# Minibinder design against an Actinomycetes response regulator

A tryptophan on an extended strand was the landmark of this site on a response regulator transcription factor from Actinomycetes. The starting design, a 78-residue minibinder, paired its second strand with that strand and set side chains against the tryptophan and nearby target helices. All structures, and every verdict on whether a mutation helped, hurt or preserved binding, came from computation rather than measurement.

Target sequence: MGAGRRVIDPELAMSAWEIGDNPLTRREVEVLGLVAAGAETGQIATATNLSVGTVRNYLTTIVNKLGARNRIDALRTARENGWL

Starting binder: HPSSSALRPLFFEATLPSGRRLNLLFVVRYPPDASDADQRRFERALEDYVEDTARRAGIRVSPMPSPAEIARALRRAQ

A model of the two together, with the target as the first chain:
């Protein structure tokens, strides 16, 4: 079934929160929402009036914030069950 | 490192047995050689994993919003 096809190994970050405890700032949510909608980094920069470098910093910060809170439990469980 | 073309946010709303509501956000970073088909396969597996894990814990999760709807869901989850 997998002969000749590589199994990809994505990095996965996860967070869970109740309303009011969102680890992301309003700007981080705006940037991530544009990513979800399919915007490229340059399009995000234009839409938010940020430089491309600043948008990249936001993306790094978002991933780090999410990963630092929940990475070990979510990633380990998914890999141990072989679902990834 | 960080490129929007390699990142994929996935969002779920969860209701705990207590009735408390949580927002679940996954951000996936794919390697550059991941095809669209591989990405969709991984995302389906992740959705199934979330649903199965939640069911075992008595947690109800919402269907995942479309990509266009995730931005609204994130704003609501503030």
């Amino acid at each position: 079934m997998g002969a000749g096809r590589r199994v990809i190994d994505p990095e996965l970050a996860m967070s869970a929160w109740e309303i009011g405890d969102n680890p992301l700032t309003r700007r981080e949510v705006e940037v991530l929402g544009l990513v979800a909608a399919g915007a490229e980094t340059g399009q995000i920069a234009t839409a938010t009036n940020l430089s491309v470098g600043t948008v990249r910093n936001y993306l790094t910060t978002i991933v780090n914030k999410l990963g630092a809170r929940n990475r070990i439990d979510a990633l380990r469980t998914a890999r141990e069950n072989g679902w990834l | 490192h960080p490129s929007s073309s390699a990142l994929r946010p996935l969002f779920f709303e969860a209701t705990l047995p207590s009735g408390r509501r949580l927002n679940l956000l996954f951000v996936v970073r794919y390697p550059p050689d991941a095809s669209d088909a591989d990405q969709r396969r991984f995302e389906r597996a992740l959705e199934d994993y979330v649903e199965d894990t939640a069911r075992r814990a008595g947690i109800r999760v919402s269907p995942m919003p479309s990509p266009a709807e995730i931005a609204r869901a994130l704003r609501r989850a503030q």

Each variant was made from and compared with the reference, meaning the best design up to that point. Mutations were carried forward only when their variant became the reference.

1. Binder Phe11 was mutated to Trp, and Ser62 to Phe. Phe11, on the first strand, had rested on target Trp17, while Ser62, in the second helix, had no lasting target contact. The predicted outcome was a gain of affinity, and the variant became the reference. The binder shifted, and its Trp11 touched target Trp17, Arg26, Val29 and Glu30, hydrogen bonding to the last. Phe62 found no steady partner, so the larger ring bridging the target's strand and helix was the likelier cause, though neither mutation was tested alone.

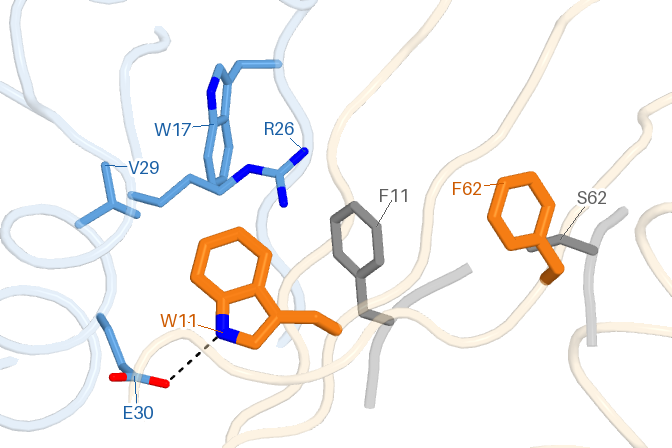
Phe11 to Trp and Ser62 to Phe, with old side chains gray, new ones orange, and target Trp17, Arg26, Val29 and Glu30 blue. Dashes in these pictures mark polar contacts in a single prediction; some don't hold up in repeat predictions, and the text doesn't count them.

2. Binder Ser3 was changed to Gln, and Trp11 to Asp. Ser3, in a loop, had grazed target Gln43, and Trp11 had lain among target Trp17, Arg26, Val29 and Glu30. Predicted binding dropped sharply, and no reliable complex emerged. Aspartate may have left the ring's space empty while bringing a negative charge near target Glu30.

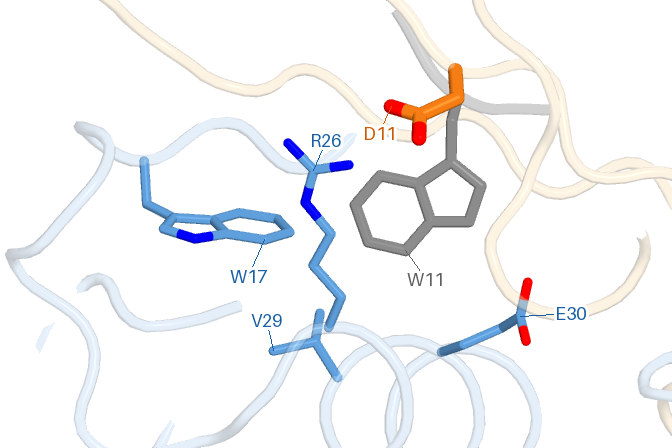
Trp11 to Asp, overlaid on the reference pose, with target Trp17, Arg26, Val29 and Glu30.

3. Binder Arg29 was mutated to Leu, and Phe42 to Tyr. Arg29, on the second strand, had paired with target Glu11 and hydrogen bonded to the backbone of target Ala37. Phe42, in the first helix, had covered target Pro10. The pair was expected to weaken binding greatly, and the binder could not be placed with confidence. Either arginine's lost reach or a hydroxyl added to a nonpolar contact could have been responsible.

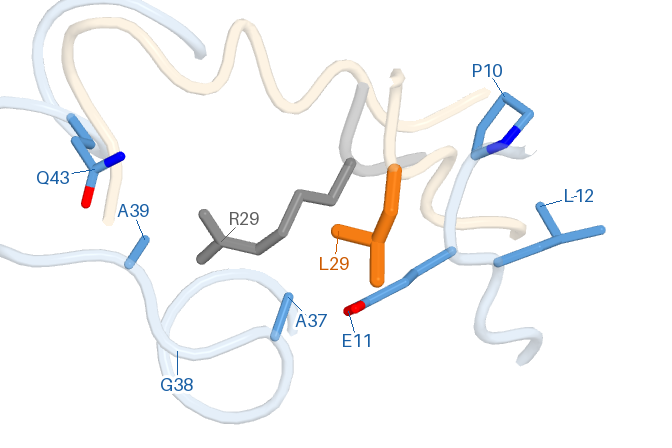
Arg29 to Leu, overlaid on the reference pose, with target Glu11, Ala37, Ala39 and Gln43.

4. Binder Leu22 was changed to Ile, and Ala57 to Gly. Leu22, on the second strand, had touched target Trp17 and Glu18, whereas Ala57 sat in a loop without steady target contact. Computed affinity improved, and this variant became the reference. Ile22 kept the same partners. Elsewhere, binder Pro9 reached target Ala47 and binder Phe42 reached target Ile8, while binder Trp11 lost its hydrogen bond. Isoleucine's preference for strands may have helped, but the contacts gave no clear explanation.

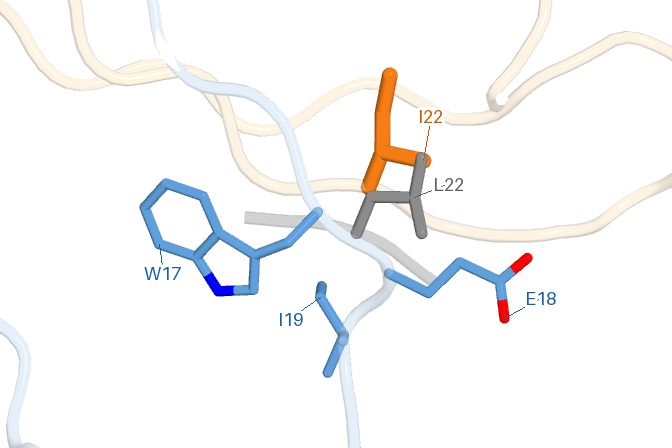
Leu22 to Ile, with target Trp17, Glu18 and Ile19.

5. Binder Trp11 was mutated to Arg, and Arg41 to Ala. Trp11 had occupied its site between target Trp17 and the helix. Arg41, in the first helix, had lain against target Arg5 despite their like charges and hydrogen bonded to the backbone of target Arg6. This binder was modelled to bind far worse than the reference, with no dependable pose. Any relief of repulsion was probably outweighed by losing the ring or the hydrogen bond, or by placing positive charge near target Arg26.

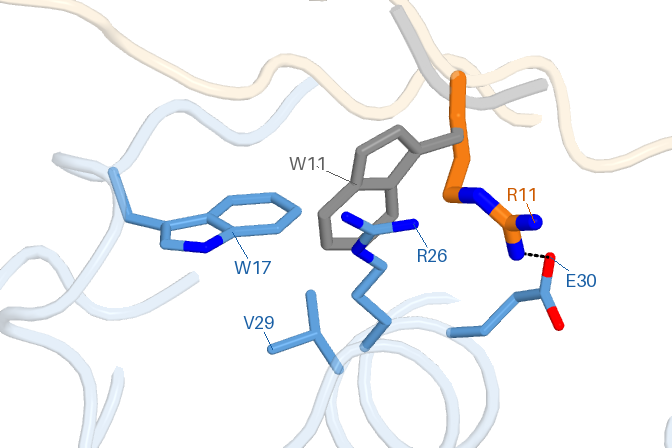
Trp11 to Arg, with target Trp17, Arg26, Val29 and Glu30.

6. Binder Pro63 was changed to Arg, and Pro65 to Ala. Pro63, in the second helix, had no regular target partner, and Pro65, in the following loop, had brushed target Met14. The prediction was a gain of affinity, making this the reference. Arg63 hydrogen bonded to the backbone of target Ala16, while Ala65 made no lasting contact. Binder Ile59 settled on target Ala16 and Trp17, and binder Glu13 formed a salt bridge with target Arg26. Removing two rigid prolines may have let this segment fit the target strand more closely.

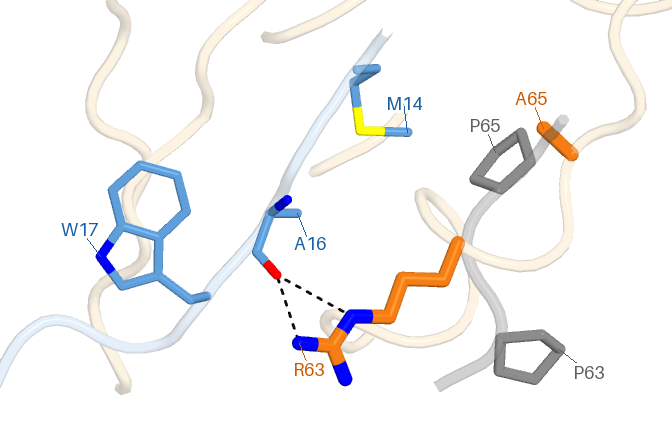
Pro63 to Arg and Pro65 to Ala, with the earlier binder overlaid on the variant's pose beside target Met14, Ala16 and Trp17.

7. Binder Asn23 was mutated to Lys, and Gln39 to Glu. Asn23, on the second strand, had paired with the backbone of target Trp17 and touched both it and target Ile19. Gln39, in the first helix, had skimmed target Ile8. Modelled binding fell steeply. Lys23 kept the old contacts but sat close to target Arg26, whose salt bridge with binder Glu13 disappeared. Glu39 remained marginal, so repulsion between lysine and arginine seemed the more plausible cause.

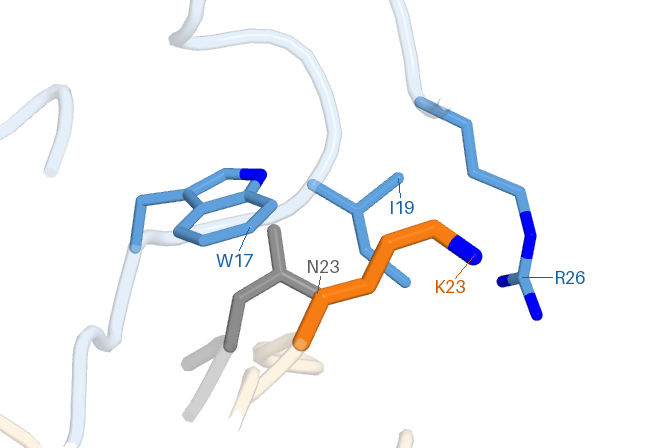
Asn23 to Lys, with target Trp17, Ile19 and Arg26.

8. Binder Leu25 was changed to Asn, and Asp38 to Ile. Leu25, midway along the second strand, had paired with target Ser15 and leaned on target Trp17 and Glu30. Asp38, in the first helix, had touched target Arg6 and Ile8. These mutations were expected to weaken binding severely, and the binder's position became uncertain. A polar amide probably suited the central packing poorly, although the change at binder position 38 may have contributed.

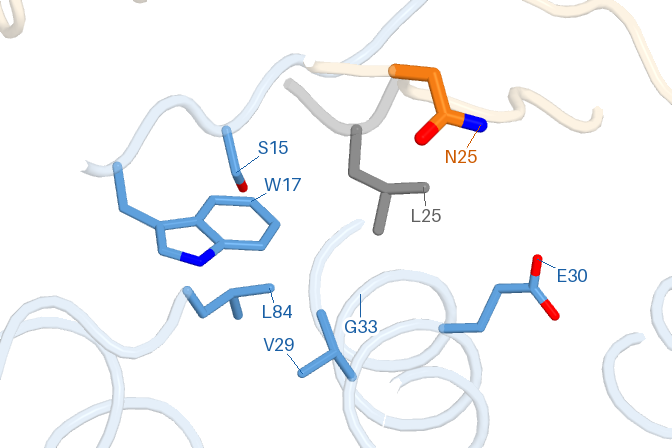
Leu25 to Asn, overlaid on the reference pose, with target Ser15, Trp17, Val29 and Glu30.

9. Binder Pro9 was mutated to Glu, and Ala34 to Val. Pro9, on the first strand, had met target Ala47, and Ala34, in a loop, had met target Ile8. Computed affinity was badly compromised, and no trustworthy complex was obtained. Both contacts had been nonpolar, so charge at the first or extra bulk at the second may have been hard to accommodate.

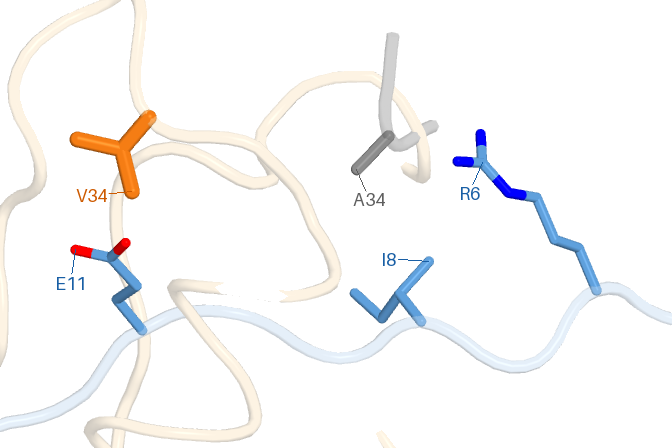
Ala34 to Val, overlaid on the reference pose, with target Arg6, Ile8 and Glu11.

10. Binder Glu13 was changed to Met, and Val27 to Ile. Glu13, on the first strand, had touched target Ile19 and formed the salt bridge with target Arg26. Val27, on the second, had paired with target Ala13 and faced target Leu34 and Ala37. The variant was predicted to bind worse than the reference. Met13 kept the packing but lost the salt bridge, while Ile27 added a contact with target Gly33. The lost charge or crowding against the target helix could have explained the decline.

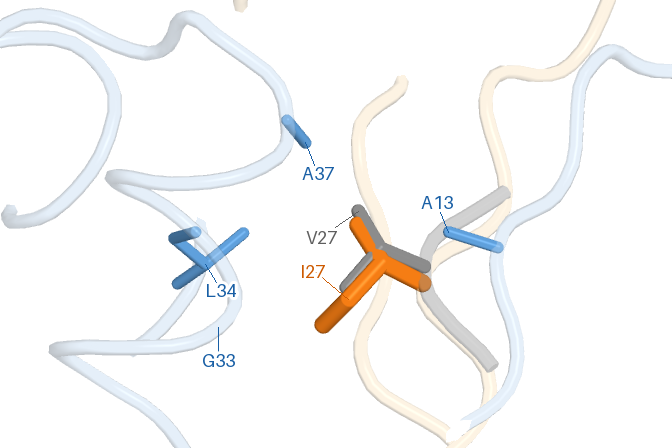
Val27 to Ile, with target Ala13, Gly33, Leu34 and Ala37.

11. Binder Gln39, which had only skimmed target Ile8 from the first helix, was mutated to Val. The predicted outcome was essentially no change in affinity, and the reference stayed. Val39 was just as peripheral, although binder Arg75 gained a contact with target Asp9. This position apparently contributed little to the interface.

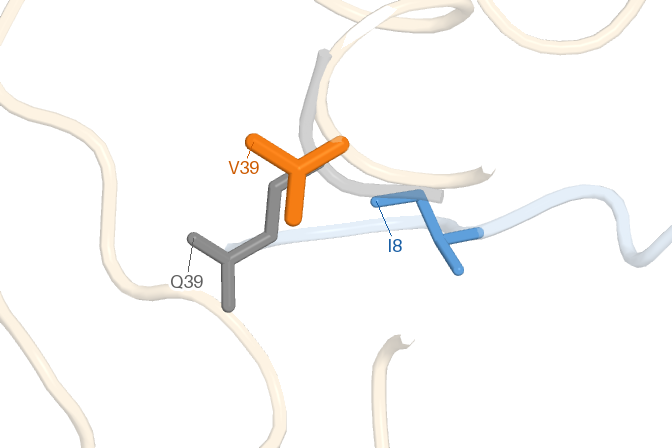
Gln39 to Val, with target Ile8.

12. Binder Arg20 was changed to Tyr, and Gln78 to Met. Arg20, on the second strand, had formed a salt bridge with target Glu18. The terminal Gln78 had touched target Val7 and hydrogen bonded to target Arg5 and Ile8. Computed binding dropped heavily, leaving no credible pose. Tyrosine could not supply the charge, nor methionine the amide's hydrogen bonding, so either polar anchor may have mattered.

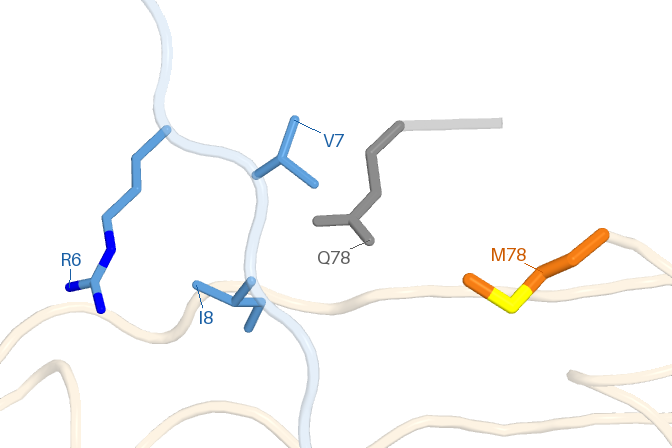
Gln78 to Met, overlaid on the reference pose, with target Arg6, Val7 and Ile8.

13. Binder Phe42, which had pressed on target Ile8 and Pro10 from the first helix, was mutated to Lys. This single mutation was expected to weaken binding greatly. The complex could not be modelled reliably, probably because a charged, flexible chain was a poor substitute for a ring against that hydrophobic patch.

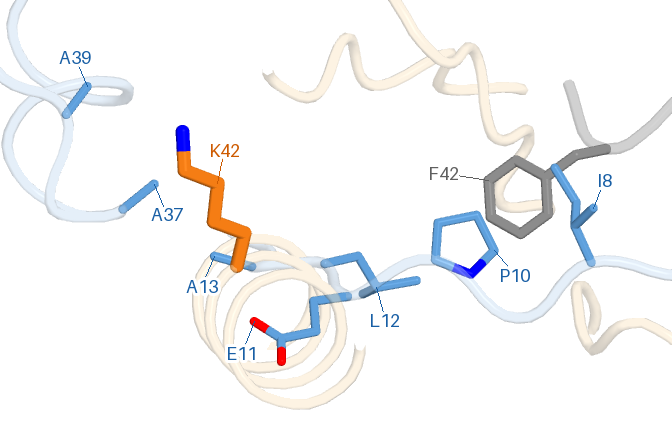
Phe42 to Lys, overlaid on the reference pose, with target Ile8, Pro10 and Leu12.

14. Binder Trp11, then in contact with target Trp17, Arg26 and Val29, was changed to His. Predicted affinity was compromised. His11 reached only target Arg26, which also lost its salt bridge with binder Glu13. The smaller, more polar ring apparently could not span the target's strand and helix, suggesting that size mattered as well as aromatic character.

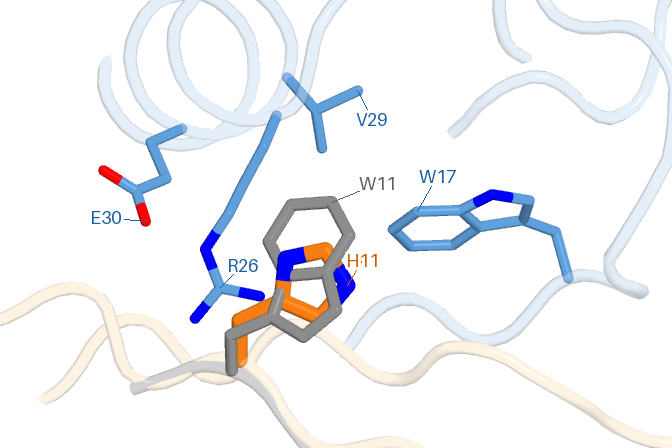
Trp11 to His, with target Trp17, Arg26, Val29 and Glu30.

15. Binder Arg29 was mutated to Trp. The arginine had engaged target Glu11 through backbone pairing, packing and a salt bridge. With this mutation the binder was modelled to bind better than the reference, which it replaced. Trp29 gave up the salt bridge but kept the other contacts and extended to target Ala39 and Gln43. Binder Leu7 and Pro9 gained target Ala47 and Leu34, respectively, while binder Glu13 lost its salt bridge. Broader packing seemed to be worth more here than charge pairing.

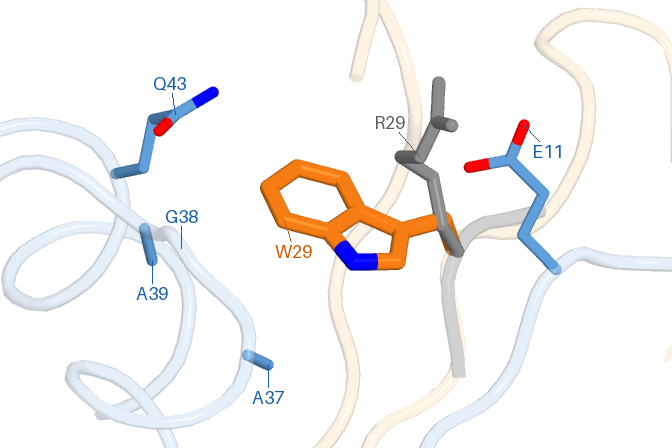
Arg29 to Trp, with target Glu11, Ala37, Gly38, Ala39 and Gln43.

16. Binder Glu13, on the first strand and by then touching only target Ile19, was changed to Leu. The predicted outcome was a large loss of affinity, without a dependable pose. That lone contact did not explain the result. Both nonpolar replacements tried here appeared in poorer variants, so longer-range attraction to target Arg26 may have been useful.

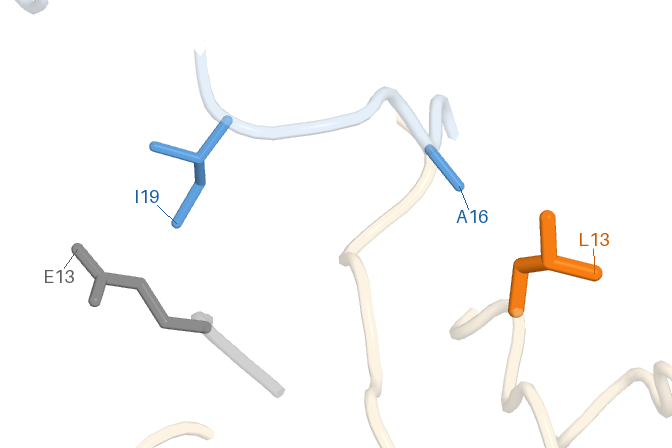
Glu13 to Leu, overlaid on the reference pose, with target Ala16 and Ile19.

The best design was variant 15, predicted to bind far better than the start. It carried Phe11 to Trp, Leu22 to Ile, Arg29 to Trp, Ala57 to Gly, Ser62 to Phe, Pro63 to Arg and Pro65 to Ala.

Final binder: HPSSSALRPLWFEATLPSGRRINLLFVVWYPPDASDADQRRFERALEDYVEDTARRGGIRVFRMASPAEIARALRRAQ

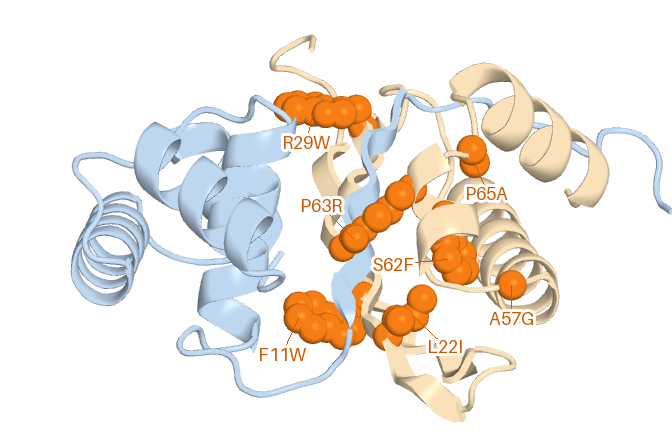
The whole final complex, with the target pale blue, the binder pale orange, and side chains that differ from the start as orange spheres.

Overall, the predictions favored a binder strand whose positions 21, 23, 25, 27 and 29 paired with the target backbone from Ile19 to Glu11, supported by large nonpolar side chains. Single mutations gave the firmest evidence: on the binder, tryptophan was preferred to histidine at 11 and to arginine at 29, phenylalanine to lysine at 42, and glutamate to leucine at 13. The three rings covered, respectively, the site beside target Trp17, the surface at target Ala39 and Gln43, and the patch at target Ile8 and Pro10.

Paired mutations suggested, less firmly, keeping binder Leu25 and Val27 against the target helix, a neutral Asn23, and polar anchors at binder Arg20, Arg63 and Gln78. Binder position 39 tolerated valine. The predictions disfavored small or charged residues at binder position 11, positive charge near target Arg26, and polar groups within the hydrophobic contacts.